Designing a nanobody against acylphosphatase

The target is acylphosphatase from Decapoda: MEVVSLDFEVFGKVQGCNFTKVAKEKADGLGITGWIKNMKTGTVAGRIQGNKTVVDQMVKWLSEEGSPGCHIDRCQLTNQQAIIRPDYPNFSLKF

The starting nanobody, numbered sequentially along its chain, is: DVQLVESGGGLVQPGGSLRLSCAASGFKVSTWTVGWFRQAPGKEREFIGAIIGKKGVLMYAVSEKGRFTISRDNSKNTLYLQMNSLRPEDTAVYYCAAKKDTELFMTESSFDYWGQGTLVTVSS

Every structure and binding effect here is computed rather than measured.

Binder residue L58, in CDR2, forms backbone hydrogen bonds with target strand residues C75 and L77. Which way does L58F move binding?

Prediction: Binding improves, and L58F enters the working design. F58 keeps those bonds and lies against target R74 and Q76, perhaps covering the strand better with its flat ring.

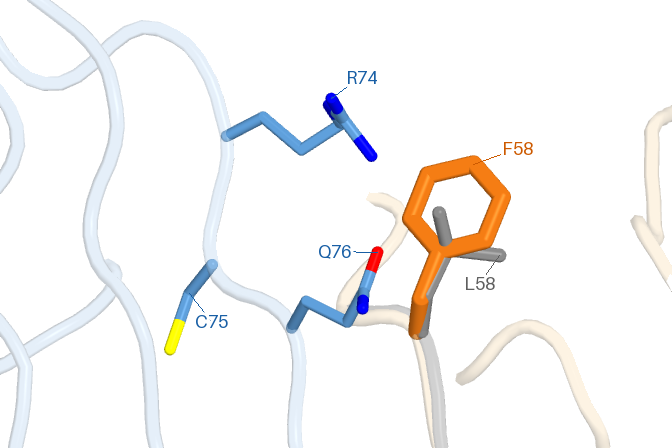
L58F near target R74, C75 and Q76, with the old side chain gray, the new orange and target residues blue. Each close-up shows one of several predicted models, with close polar atoms joined by dashes; the text counts only contacts that most of the models share.

In CDR2, V57 touches target C75 and L77, while F58 covers R74 and Q76. Would V57Y with F58W beat the working design?

Prediction: Probably not; it falls far short. No reliable bound arrangement emerges. One or both larger rings may disrupt the strand pairing.

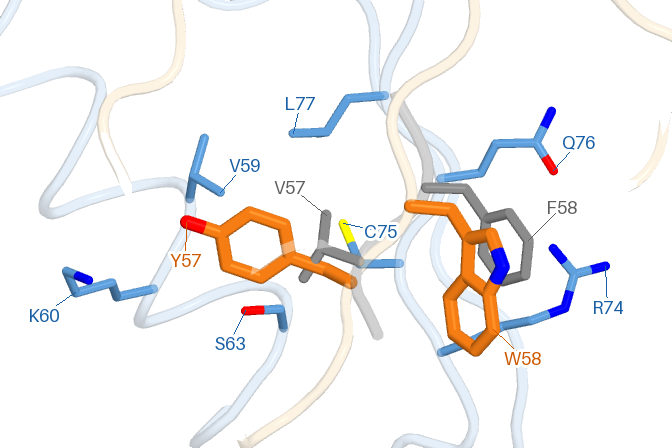
V57Y and F58W near target R74, C75, Q76 and L77.

L104, in CDR3, rests on target helix residues D56 and V59. Is binding stronger or weaker with L104I?

Prediction: Stronger, so the mutation stays. I104 meets target L6, V59 and L77, while binder F105 gains target L6 and V55. Isoleucine's branching may better fit this nonpolar patch between helix and sheet.

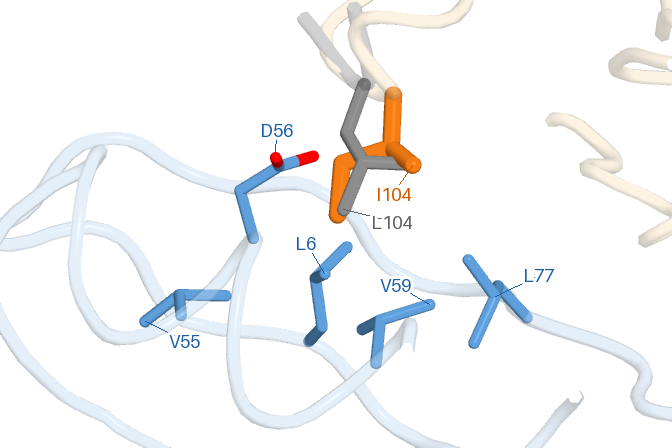
L104I near target L6, D56, V59 and L77.

CDR3's F105 contacts target V4, L6, K52, V55 and Q80. In which direction does F105D shift binding?

Prediction: Binding deteriorates sharply. D105 only grazes target K52 and Q80, and binder I104 loses target L6 and L77. A short, charged side chain probably suits this largely nonpolar surface poorly.

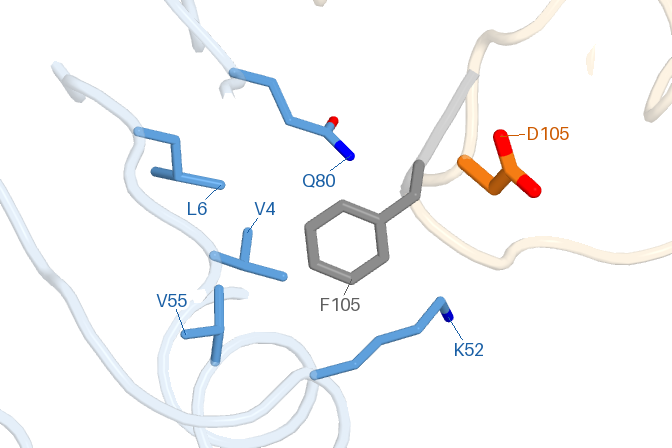
F105D near target V4, L6, K52, V55 and Q80.

Binder I104 sits against target L6, V59 and L77. If built, would I104R outperform the working design?

Prediction: Probably not, by a wide margin. The nanobody cannot be placed with confidence, plausibly because arginine brings length and charge among hydrophobic side chains.

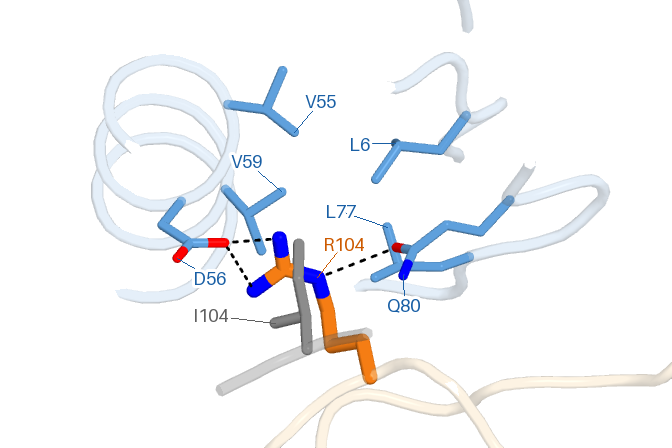
I104R near target L6, V59 and L77.

CDR2's K55 touches target E64, and CDR3's M106 makes a backbone hydrogen bond to target Q80. Does K55V with M106H strengthen or weaken binding?

Prediction: It weakens binding greatly. V55 still touches E64, but H106 merely brushes Q80, and binder V57 and I104 lose target C75 and L6, respectively. Either mutation could be responsible.

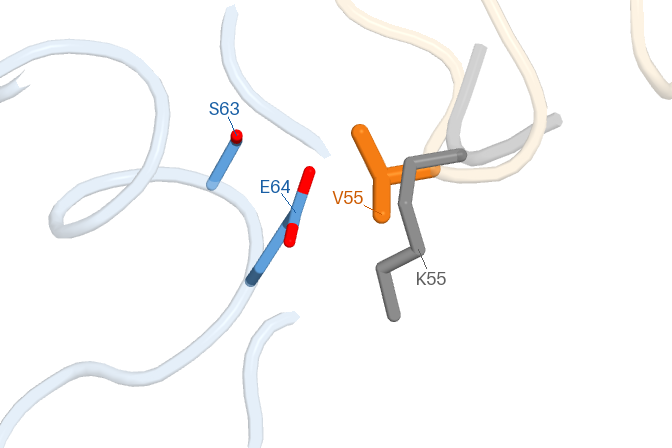
K55V near target S63 and E64.

Binder V57 and F58 lie along the target strand from R74 to L77. What does V57M with F58M do to binding?

Prediction: Binding drops steeply. M57 adds target V59, but M58 loses R74, Q76 and the backbone bond to C75. Flexible chains may support the strand pairing less well.

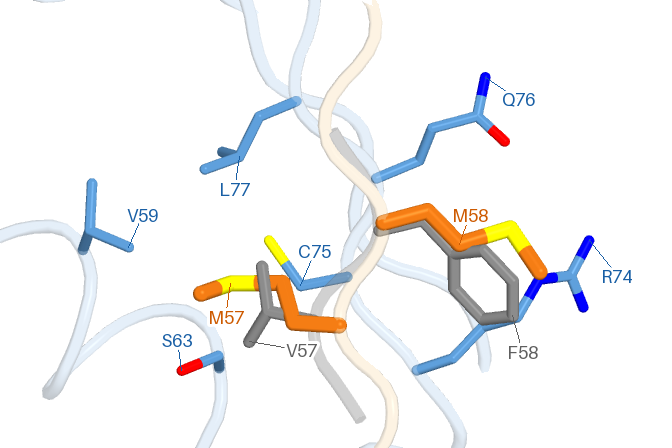
V57M and F58M near target V59, R74, C75 and L77.

In CDR2, V57 meets target C75 and L77, and M59 meets target L6, L77 and Q80. Would V57T with M59I overtake the working design?

Prediction: Probably not; it trails badly. T57 keeps valine's contacts, but binder I59 and I104 lose target L6, and binder E103 loses its salt bridge to target K52. Polarity at 57 or shorter reach at 59 could be the cause.

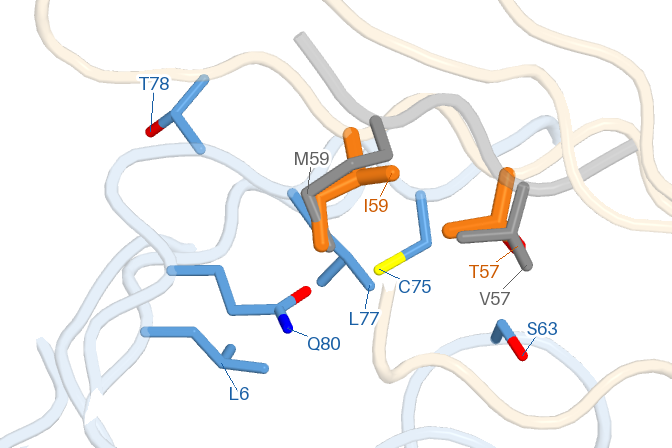
V57T and M59I near target L6, C75, L77 and Q80.

The ring of binder F105 spans target V4, L6, K52, V55 and Q80. Which word fits binding after F105L, stronger or weaker?

Prediction: Weaker. L105 retains only a glancing contact with Q80, and binder M106 loses its hydrogen bond there. Hydrophobicity alone apparently cannot replace the ring's shape.

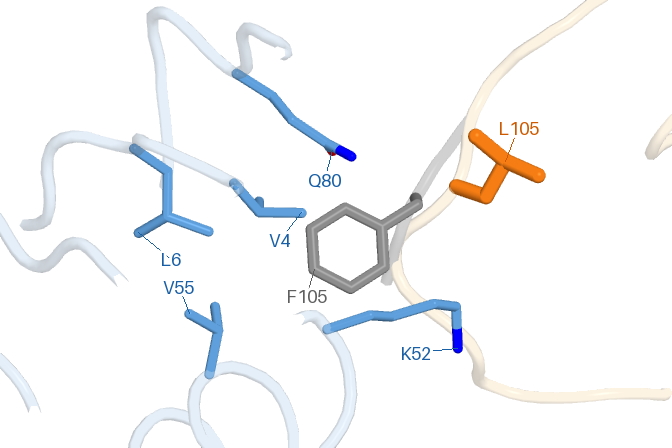
F105L near target V4, L6, K52, V55 and Q80.

Binder V57 leans on target C75 and L77, while binder M106 bonds to target Q80. Which way does binding go with V57W and M106H?

Prediction: Far downward, with no dependable model of the complex. Tryptophan may be too bulky here, although M106H also appears in another poor variant and could share the blame.

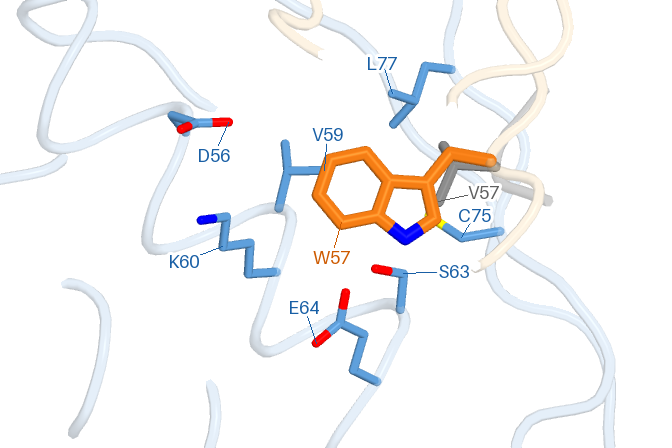
V57W near target V59, S63, C75 and L77.

Binder V57 touches target C75 and L77, and binder I104 touches target L6, V59 and L77. Would V57F with I104K bind better than the working design?

Prediction: Probably not; it fares much worse. Its position on the target is uncertain. Crowding at 57 and buried charge at 104 are both plausible, and this step cannot separate them.

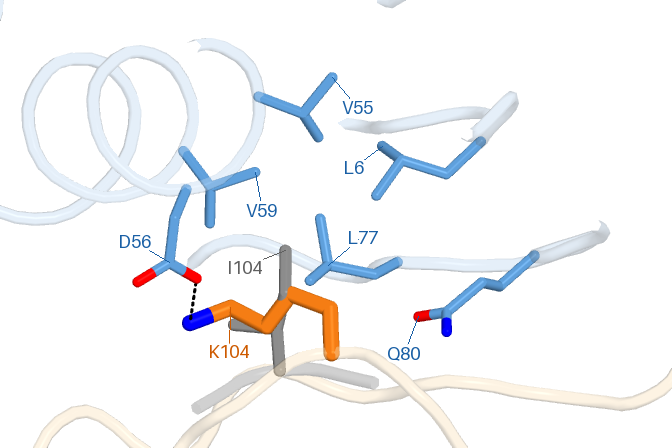
I104K near target L6, V59 and L77.

Binder K55 lies against target E64. Does K55E make binding stronger or weaker?

Prediction: Weaker. E55 still touches E64, bringing negative charges together, so repulsion is the likely cost. Binder F105 also loses target L6.

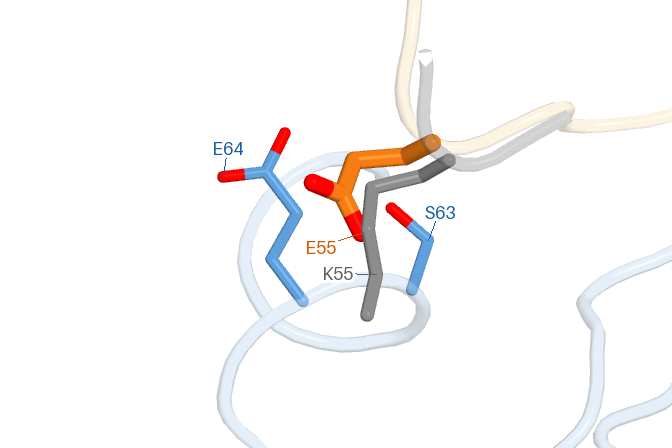
K55E near target S63 and E64.

In CDR2, K55 contacts target E64, while G56 has no lasting partner. How does binding respond to K55G with G56E?

Prediction: It improves, and both mutations join the working design. G55 gives up E64, but E56 rests against target R74 and forms a backbone hydrogen bond with C75. Longer strand pairing and an acid near arginine may outweigh lost packing at binder V57 and I104, though neither mutation is tested alone.

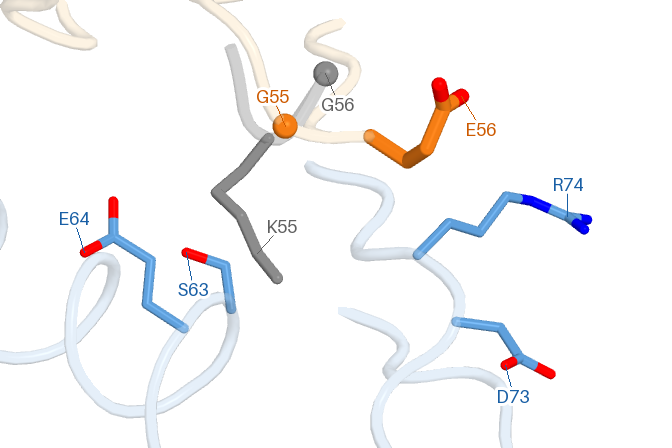
K55G and G56E near target E64, D73 and R74.

Binder F58 now touches target R74 and pairs with the backbone of C75 and L77. Would reverting it, F58L, beat the working design?

Prediction: Probably not; it falls short. L58 keeps the backbone bonds and touches both R74 and Q76, so contacts alone do not explain the repeated preference for phenylalanine.

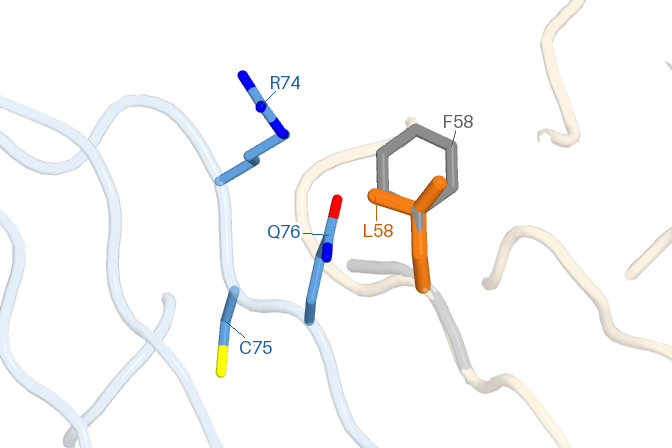
F58L near target R74, C75 and Q76.

Binder F105 now covers target V4, K52, V55 and Q80. Is binding stronger or weaker with F105Q?

Prediction: Neither; it is about equal, and F105 stays. Q105 only skims K52 and Q80, and binder M106 loses its hydrogen bond. However, binder T102 and I104 gain hydrogen bonds to target K60 and Q80, respectively, which may compensate.

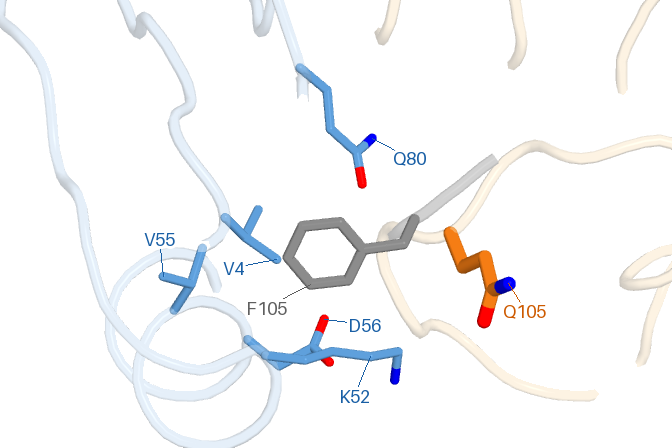
F105Q near target V4, K52, V55 and Q80.

CDR3's E103 forms a salt bridge with target K52. In which direction does E103F take binding?

Prediction: Upward, and the mutation is kept. F103 lies against target K52 and D56, although binder M59 and M106 lose their contacts with target Q80. Covering the helix with a ring, while removing an acid near D56, may be worth more than an exposed salt bridge.

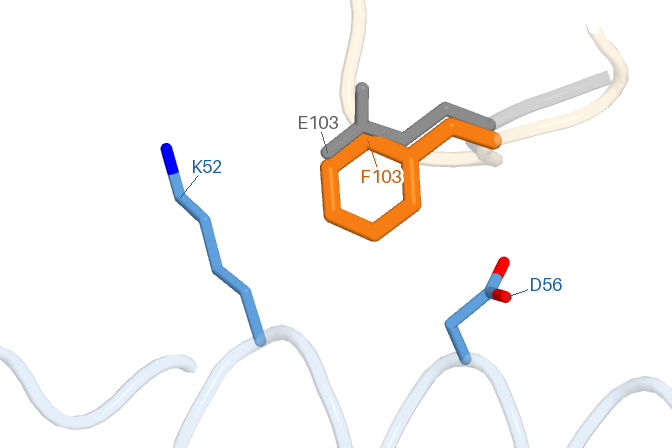
E103F near target K52 and D56.

The best design in the series carries K55G, G56E, L58F, E103F and L104I, and is predicted to bind far better than the start, with a confidently modelled interface.

Its sequence is: DVQLVESGGGLVQPGGSLRLSCAASGFKVSTWTVGWFRQAPGKEREFIGAIIGKGEVFMYAVSEKGRFTISRDNSKNTLYLQMNSLRPEDTAVYYCAAKKDTFIFMTESSFDYWGQGTLVTVSS

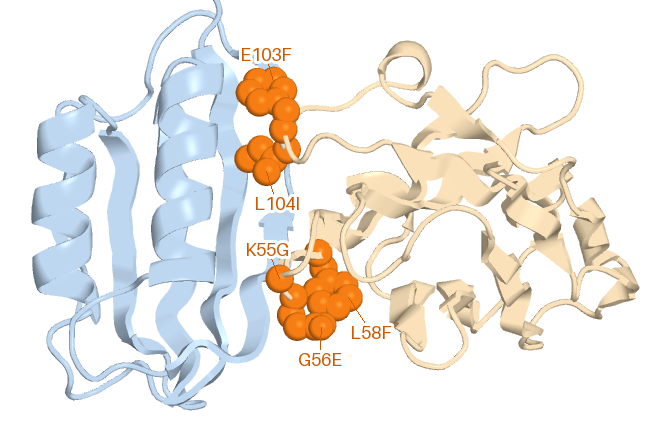
The final complex, with the target pale blue, the binder pale orange and side chains that differ from the start as orange spheres.

What does this target want from a binder? Along its strand from R74 to L77, the predictions favor backbone pairing through binder positions 56, 58 and 60. They prefer phenylalanine at 58 and the combination of glycine at 55 with glutamate at 56. Nonpolar binder V57 and M59 cover target L77, while framework Y60 and V62 meet target Q76 and N79.

Along the target helix from K52 to K60, the predictions favor a largely hydrophobic CDR3, with an aromatic ring at 103, isoleucine at 104 and phenylalanine at 105, although glutamine does about as well at 105 in the one setting tried.

They disfavor positive charge at binder position 104, aspartate or leucine at 105, and glutamate at 55, beside target E64. Every variant replacing binder V57, M59 or M106 is also predicted to bind much worse, but each carries a second mutation, so keeping those residues is a precaution rather than an established requirement.